# Fitting a minibinder to an imelysin-like protein

A helical surface crowded with charges poses a difficult chemical problem. Its side chains are well solvated by water, so a binder must repay the cost of covering them, with few nonpolar groups to grip. The site considered here, on an imelysin-like domain-containing protein from the FCB group of bacteria, mixed arginines and aspartates with a histidine, a proline and a few aliphatic residues.

Target sequence: MIRRFLALAVLTALVACDNTEDVDELKSYVQTVHGFEDYNRQVEALITRFDDPTSAITDADITAARQKLDDYAAAVRAVPTPSENVLKHTHQLYVRTFGDARKLARDETGDTKRQAQSVAIGLRRLRTAIEDRVYPSLDVMLARENLEGGEYELGWPED

Starting binder, 94 residues: SEAKERYIEALINGIKALFLEYAELSGISVDDILAGVDARLGNLPDLFDYLKEQIKKFREAVEADEGEDEASRLRRIVVKFMEEALRELGRLLQ

Backbone model:
């Protein structure tokens, strides 16, 4: 009887998840992630340039693009891991999106043209993962708390 | 209300994101399932029944998976979140 009552109370709490500390953690995390918009704009600009067949992509451009991806990955990895389970999972997903993107972008086989294509593939994989998996997961939590506008707006920039 | 409609839309997009995460962890395509979601956006009761059917299949797949590696653990967590999101969607549609 007591164990079934406690289990029901826990389920009720999960459904009515409105813990002030969890909401403050969500706000802080999203404000930090919103601060990465400059990284997103730079990644989008790189995708646009590397996909343009008229662009003269150099080895120095490829090196700079790989470094930008590494800098962004490090910035996300430096964010403190959240304690709330769904937000923690979303953060771990965000960190993981860089592993695949960096592997693709770091393919050094072939000439400059082939390496530029590998960089573009890696950057597009990152964009897709953020736009289709990371940001929608955060927006569920923001929408549940009726948080919108300003530093809570998350979206992939257009070039 | 407008806030409720925004939350329903966000929740549907979040479920699609969980499908994509499951697909990545499993090496499968969920494109047909995502197309099925998009085709039903105009009829939320039909969409709910469709999501329930698809999420049940994912639950059955993770129950059949006896793996203890990180990918197997993450697939079970992702399916748990799918089921929680489906229950929340059901509550909002009542």
């Amino acid at each position: 009887m007591i164990r079934r009552f406690l289990a029901l109370a826990v389920l009720t709490a999960l459904v009515a998840c409105d813990n002030t500390e969890d909401v403050d953690e969500l706000k802080s995390y999203v404000q930090t992630v919103h601060g990465f918009e400059d990284y997103n704009r730079q990644v989008e600009a790189l995708i646009t340039r590397f996909d343009d067949p008229t662009s003269a992509i150099t080895d120095a451009d490829i090196t700079a693009a790989r470094q930008k991806l590494d800098d962004y990955a490090a910035a996300v990895r430096a964010v403190p891991t959240p304690s709330e389970n769904v937000l923690k999972h979303t953060h771990q997903l965000y960190v993981r999106t860089f592993g695949d993107a960096r592997k693709l972008a770091r393919d050094e086989t072939g000439d400059t043209k082939r390496q530029a294509q590998s960089v573009a593939i890696g950057l597009r994989r990152l964009r897709t993962a953020i736009e289709d998996r990371v940001y929608p997961s955060l927006d569920v939590m923001l929408a549940r708390e009726n948080l919108e506008g300003g530093e809570y707006e998350l979206g992939w920039p257009e070039d | 209300s407008e806030a409720k409609e925004r939350y329903i839309e966000a929740l549907i997009n979040g479920i699609k994101a969980l499908f994509l995460e499951y697909a990545e962890l499993s090496g499968i395509s969920v494109d047909d399932i995502l197309a099925g979601v998009d085709a039903r956006l105009g009829n939320l009761p039909d969409l709910f029944d469709y999501l329930k059917e698809q999420i049940k299949k994912f639950r059955e797949a993770v129950e059949a998976d006896e793996g203890e590696d990180e990918a197997s653990r993450l697939r079970r967590i992702v399916v748990k979140f799918m089921e929680e999101a489906l229950r929340e969607l059901g509550r909002l549609l009542q």

All structures and outcomes were computed rather than measured, with each effect inferred by comparing predicted interfaces.

The binder met the target mainly through helix 1, with support from helix 4. Each mutant was made from the best design so far, the incumbent, and judged against it.

## Helix 1 across the target's helices

The first mutant combined Tyr7 to Trp with Ala17 to Thr. The binder's Tyr7 had rested against the target's Ala143 and Arg144, and Ala17 against its Arg133 and Pro136. As a result of these edits, much predicted affinity was lost. The mutant had no reliable placement on the target, so its contacts could not be read. Both replacements added bulk, and β-branched threonine suits a helix less well than alanine, but neither edit could be blamed individually.

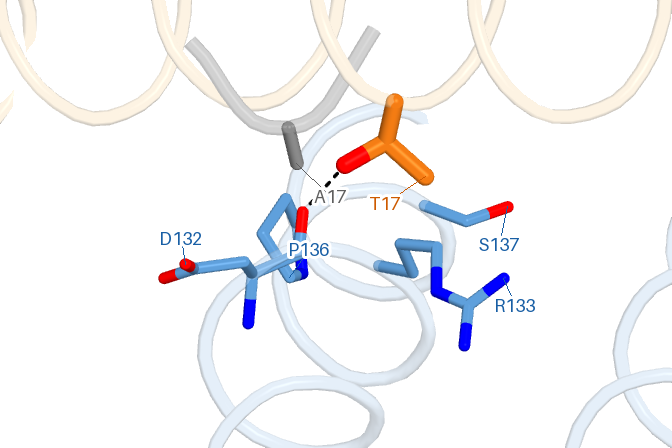
Ala17 to Thr near the target's Asp132, Arg133, Pro136 and Ser137, with the old side chain gray, the new one orange and target residues blue. Only one of the repeated predictions is pictured each time, with dashes for its possible hydrogen bonds; the text goes by what most predictions agree on, which may be fewer bonds.

Next, Ala17 to Tyr was paired with Glu21 to Arg. Ala17 lay against the target's Arg133 and Pro136, while Glu21 hydrogen-bonded to its His89, packed against His89 and Leu93, and formed a salt bridge with Arg96. Relative to the incumbent, the pair made the predicted interaction much weaker. No dependable complex emerged. Reversing a charge beside the target's Arg96 could have turned attraction into repulsion, and the tyrosine may have been too large.

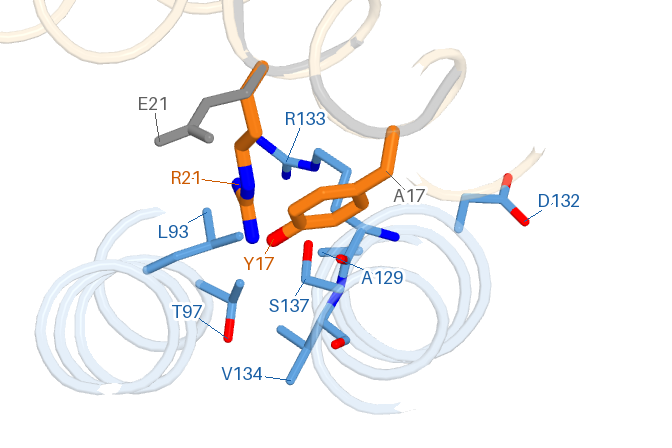
Ala17 to Tyr and Glu21 to Arg, overlaid on the earlier pose, with target residues including Leu93, Asp132 and Arg133.

Another mutant carried Arg6 to Lys and Glu21 to Ala. The binder's Arg6 had formed a salt bridge with the target's Asp139, touched Ala143 and Glu148, and hydrogen-bonded to the backbone of Leu147. Glu21 had engaged the target's His89, Leu93 and Arg96. Introducing both edits brought a steep decline in predicted binding, and the binder's position became uncertain. Lysine keeps arginine's charge but lacks its broad array of hydrogen-bond donors, and alanine can make none of glutamate's side-chain bonds. Either loss might have sufficed.

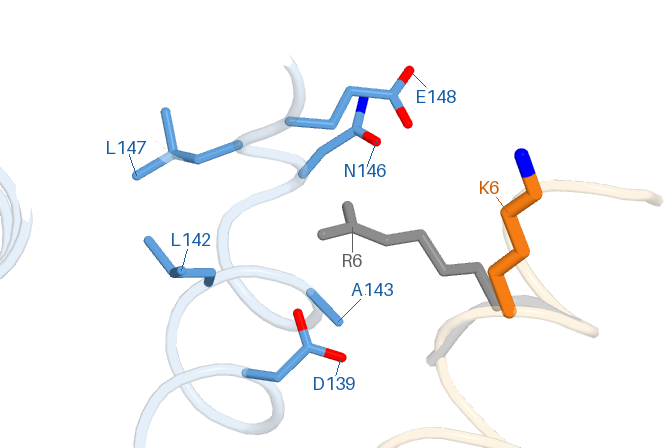
Arg6 to Lys, overlaid on the earlier pose, with target residues including Asp139, Ala143, Leu147 and Glu148.

Leu20 to Arg altered a binder residue that lay against the target's Asp132 and Arg133. With this edit, predicted affinity rose greatly, and the mutant became the incumbent. Arg20 packed against the same residues. Elsewhere, the binder's Glu24 gained contact with the target's Arg133, and its Leu74 with Arg96. Arginine probably suited this charged patch by keeping a nonpolar stalk for packing while adding a positive tip near an aspartate, although no salt bridge from it was seen.

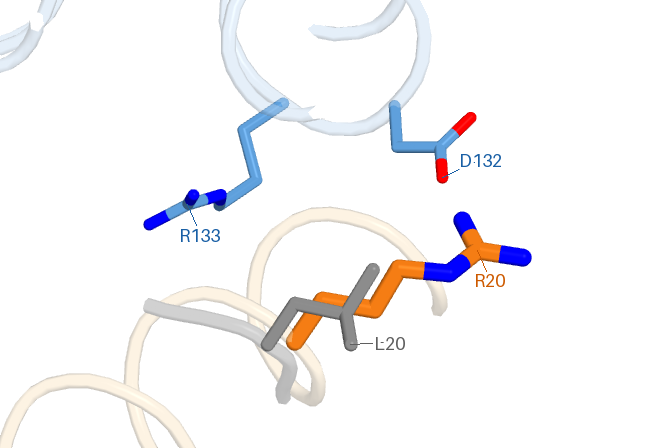
Leu20 to Arg beside the target's Asp132 and Arg133.

## The margins of helices 1 and 4

Glu70 to Ala changed a residue in the binder's helix 4 that had no persistent contact with the target. Compared with the incumbent, now carrying Arg20, the mutant was predicted to interact far more weakly, and it could not be placed with confidence. The contacts did not explain this, though longer-range attraction to the target's arginines may have mattered.

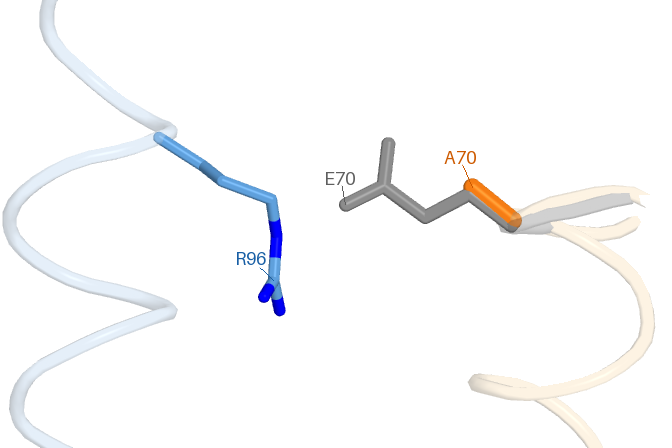
Glu70 to Ala, overlaid on the earlier pose, with the target's Arg96.

Leu11 to Ala shortened a helix 1 side chain that only grazed the target's Val140. The edit produced a sharp fall in predicted binding and left no trustworthy pose. So light a contact hardly accounted for the effect. The leucine may also have supported the binder's own fold or helped keep water away from the valine.

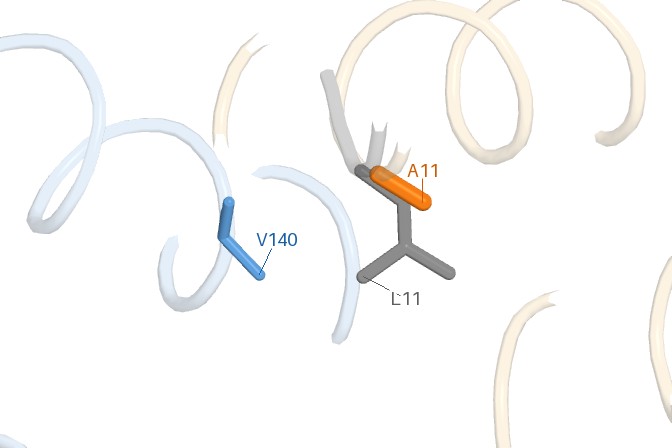
Leu11 to Ala, overlaid on the earlier pose, with the target's Val140.

Leu74 to Glu replaced the helix 4 residue that packed against the target's Arg96. As a result, predicted affinity was lost, though less than in the preceding mutant. Glu74 merely brushed the target's His89 and Arg96 and formed no salt bridge. Nonpolar packing against the arginine was apparently worth more than an opposite charge that failed to pair with it.

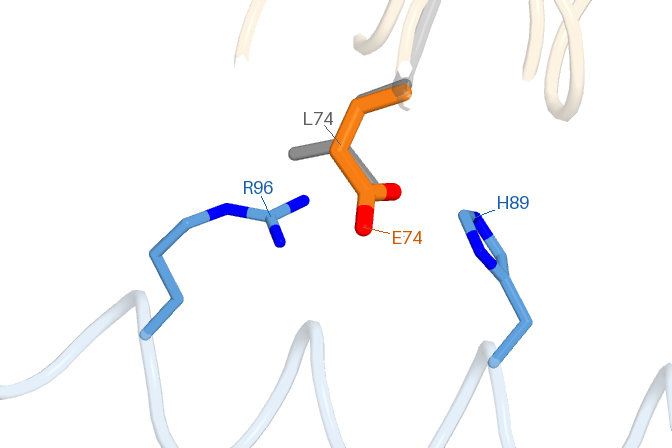
Leu74 to Glu near the target's His89 and Arg96.

## Helix 1 opposite the target's charged groups

Glu24 to Met removed a binder carboxylate with mixed surroundings. It formed a salt bridge with the target's Arg125 and packed against Arg133, but also sat close to the negative Asp100. Relative to the incumbent, the edit made the modelled interaction much weaker, with no convincing placement. Attraction to the two arginines had probably outweighed repulsion from the aspartate.

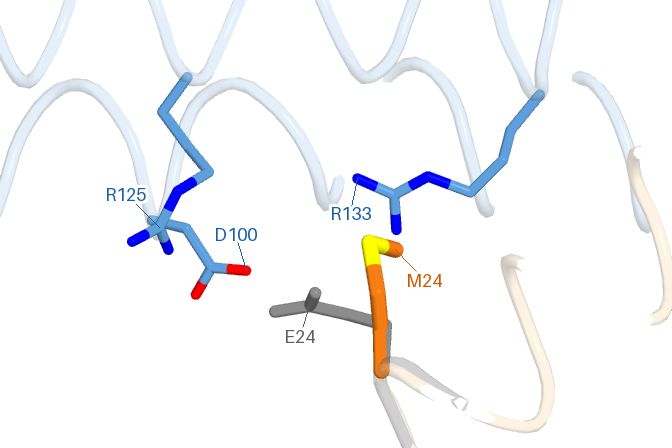
Glu24 to Met, overlaid on the earlier pose, with the target's Asp100, Arg125 and Arg133.

Ala10 to Lys lengthened a binder side chain that rested on the target's Asp139. Its introduction brought a large decline in predicted binding. Lys10 did form a salt bridge with Asp139 and packed against Ala143. However, the binder's Arg6 lost its contacts with the target's Ala143 and Glu148, along with its hydrogen bond to the Leu147 backbone. The longer side chain seemed to have crowded its neighbor, gaining an ion pair at the expense of a better network.

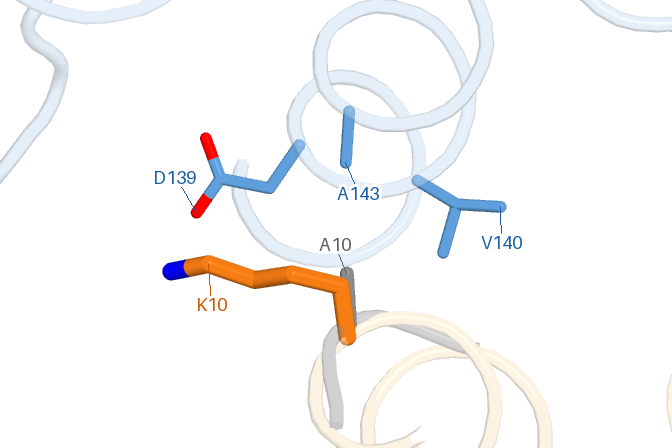
Ala10 to Lys near the target's Asp139, Val140 and Ala143.

Glu24 to Ala was then combined with Ile77 to Phe. Glu24 lay among the target's Asp100, Arg125 and Arg133, while Ile77, in helix 4, made only glancing contact with its His89. Together the edits cost much predicted affinity, and the pose was unresolved. The earlier methionine mutant suggested that losing the carboxylate could be enough, so the effect of phenylalanine remained unknown.

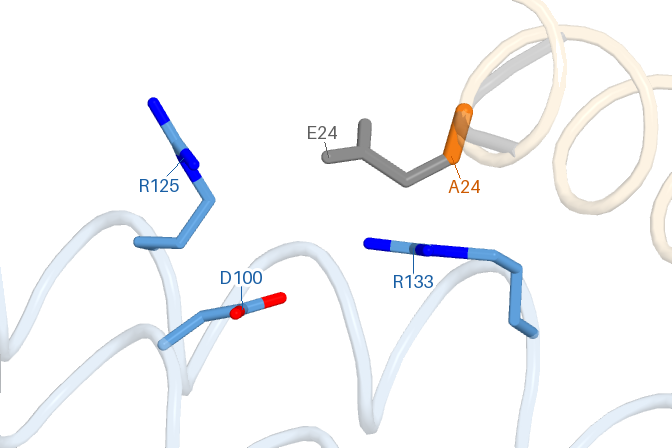
Glu24 to Ala, overlaid on the earlier pose, with the target's Asp100, Arg125 and Arg133.

Ala10 to Ile put a branched, nonpolar group where the binder's methyl had touched the target's Asp139. Against the incumbent, the predicted interaction was far weaker, and no reliable complex was found. Since lysine and isoleucine had both fared badly despite their different chemistry, limited room was the simplest explanation.

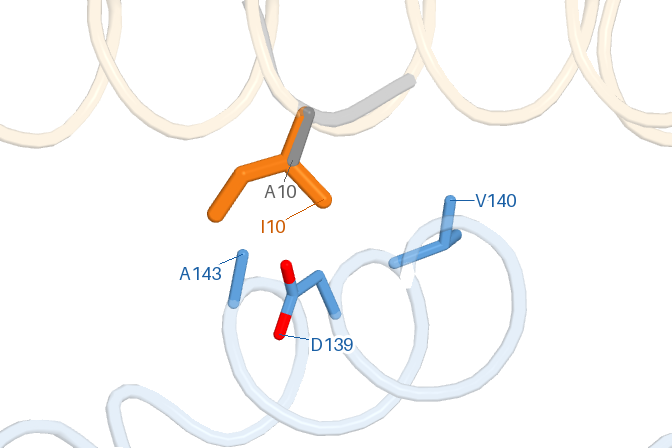
Ala10 to Ile, overlaid on the earlier pose, with the target's Asp139, Val140 and Ala143.

## Helix 4 at the target's His89

Ile77 to Gln, made alone, changed the binder residue that skimmed the target's His89. Introducing it improved predicted binding, and this mutant, which retained Arg20, became the incumbent. Gln77 both packed against His89 and hydrogen-bonded to it. Its flexible side chain ends in an amide that can donate or accept a hydrogen bond, which probably suited the imidazole better than a hydrocarbon did.

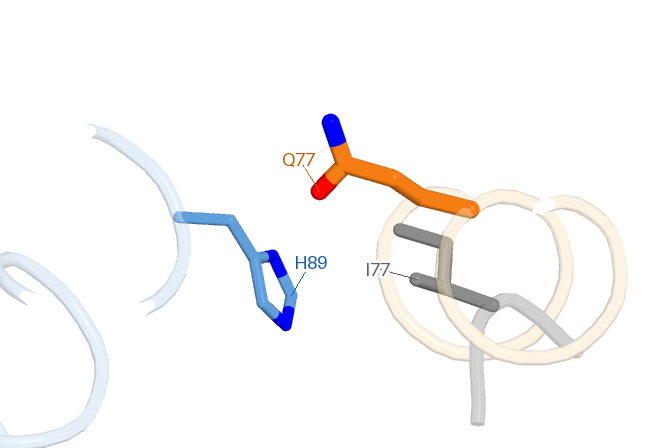
Ile77 to Gln beside the target's His89.

Phe81 to Tyr added a hydroxyl to a binder ring that packed against the target's Val86 and His89. As a result, predicted affinity dropped steeply. Tyr81 kept the His89 contact but lost Val86, and a new hydrogen bond from the binder's Arg20 to the backbone of the target's Asp132 did not compensate. The hydroxyl probably fitted poorly beside the valine and shifted the ring.

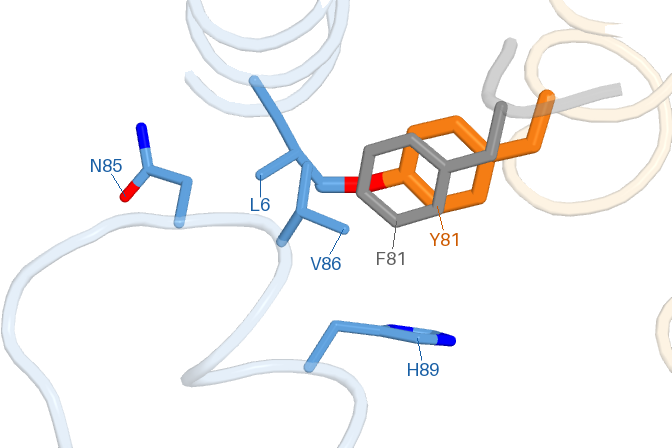
Phe81 to Tyr, with target residues including Asn85, Val86 and His89.

## Helix 1 around the target's Pro136

Asn13 to Ser was paired with Ala17 to Leu. The binder's Asn13 had just reached the target's Pro136, and Ala17 lay against Arg133 and Pro136. Relative to the incumbent, the edits made the predicted interaction much weaker and left the placement in doubt. Threonine, tyrosine and leucine at position 17 had now all appeared in poor mutants. That suggested a tight space, although each had been accompanied by another edit.

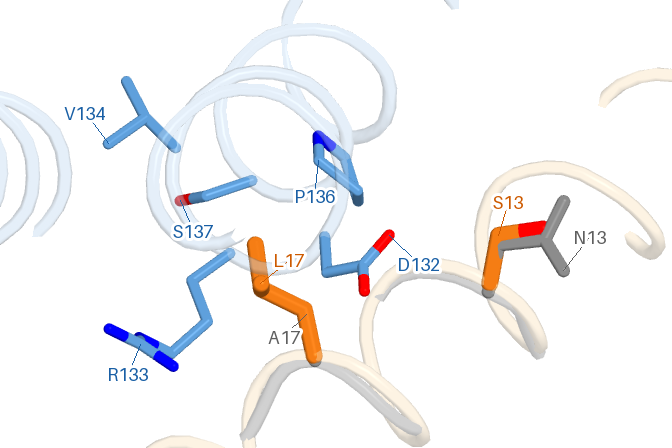
Ala17 to Leu and Asn13 to Ser, overlaid on the earlier pose, with target residues including Arg133, Pro136 and Ser137.

Glu9 to Arg was combined with Gly14 to Tyr. The binder's Glu9 had no lasting target contact, and Gly14 lay at the very edge of contact with the target's Pro136 and Val140. Introducing the pair improved predicted binding, giving a new incumbent. Tyr14 packed against the target's Ser137 and Val140, and the binder's Tyr7 and Ala10 also gained contact with Val140, while Arg6 lost a salt bridge to the target's Glu148. Arg9 remained without a steady partner. The ring plausibly filled space left empty by glycine, but the edits were never separated, and the charge reversal may also have contributed.

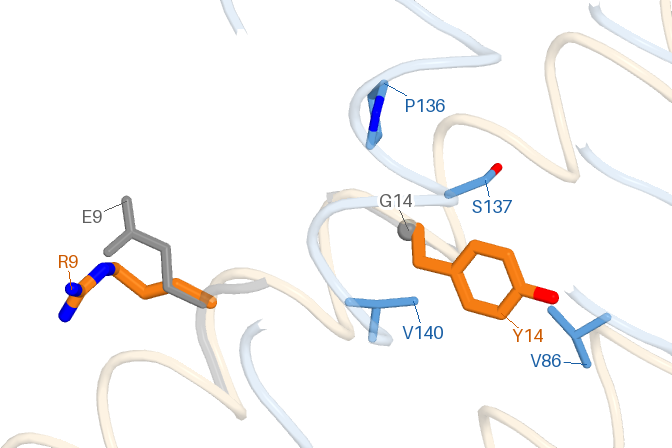
Gly14 to Tyr and Glu9 to Arg, with the target's Val86, Pro136, Ser137 and Val140.

## The assembled interface

The best design overall carried Glu9 to Arg, Gly14 to Tyr, Leu20 to Arg and Ile77 to Gln. It was predicted to bind far better than the starting design, with a confidently modelled interface.

Final binder: SEAKERYIRALINYIKALFREYAELSGISVDDILAGVDARLGNLPDLFDYLKEQIKKFREAVEADEGEDEASRLRRQVVKFMEEALRELGRLLQ

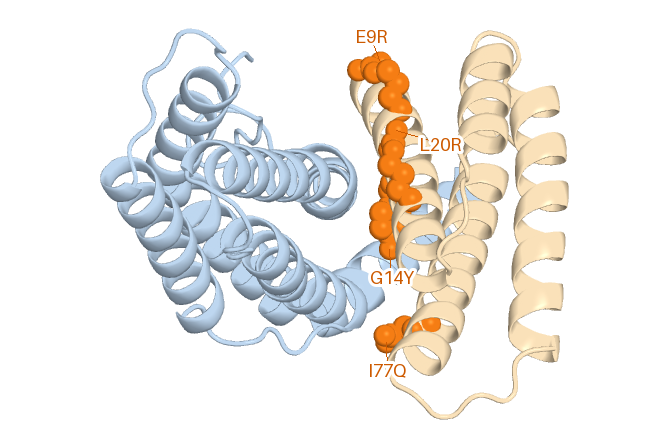
The whole final complex, with the target pale blue, the binder pale orange and the side chains that differ from the start as orange spheres.

## What the target asked of a binder

The predictions favored a helix 1 with charged contacts on either side of a closely packed patch. At one end, the binder's Arg6 engaged the target's Asp139 and Leu147 backbone. Tyr7, Ala10, Leu11 and Tyr14 then gathered around the target's Val140, and Ala17 lay against its Arg133 and Pro136. Position 10, and probably 17, called for a small residue, whereas 11 favored leucine over alanine and 14 accepted an aromatic ring.

Farther along, the predictions favored Arg20 against the target's Asp132 and Arg133, and an acid at binder position 24, even though its salt bridge to Arg125 was absent from the final model. Glu21 linked the target's His89 and Arg96, but like Arg6 and Tyr7 it was never edited alone. On helix 4, the preferred residues were a nonpolar Leu74 against the target's Arg96, a hydrogen-bonding Gln77 at His89, and Phe81 against Val86 and His89.

The predictions argued against enlarging the binder's Ala10, trimming Leu11, adding a hydroxyl to Phe81, or neutralizing Glu24 or the seemingly idle Glu70. They also discouraged adding a charge merely because the target offered an opposite one. A new charge was favored where the existing packing survived, as at position 20, and disfavored where it was disturbed, as at 10 and 74.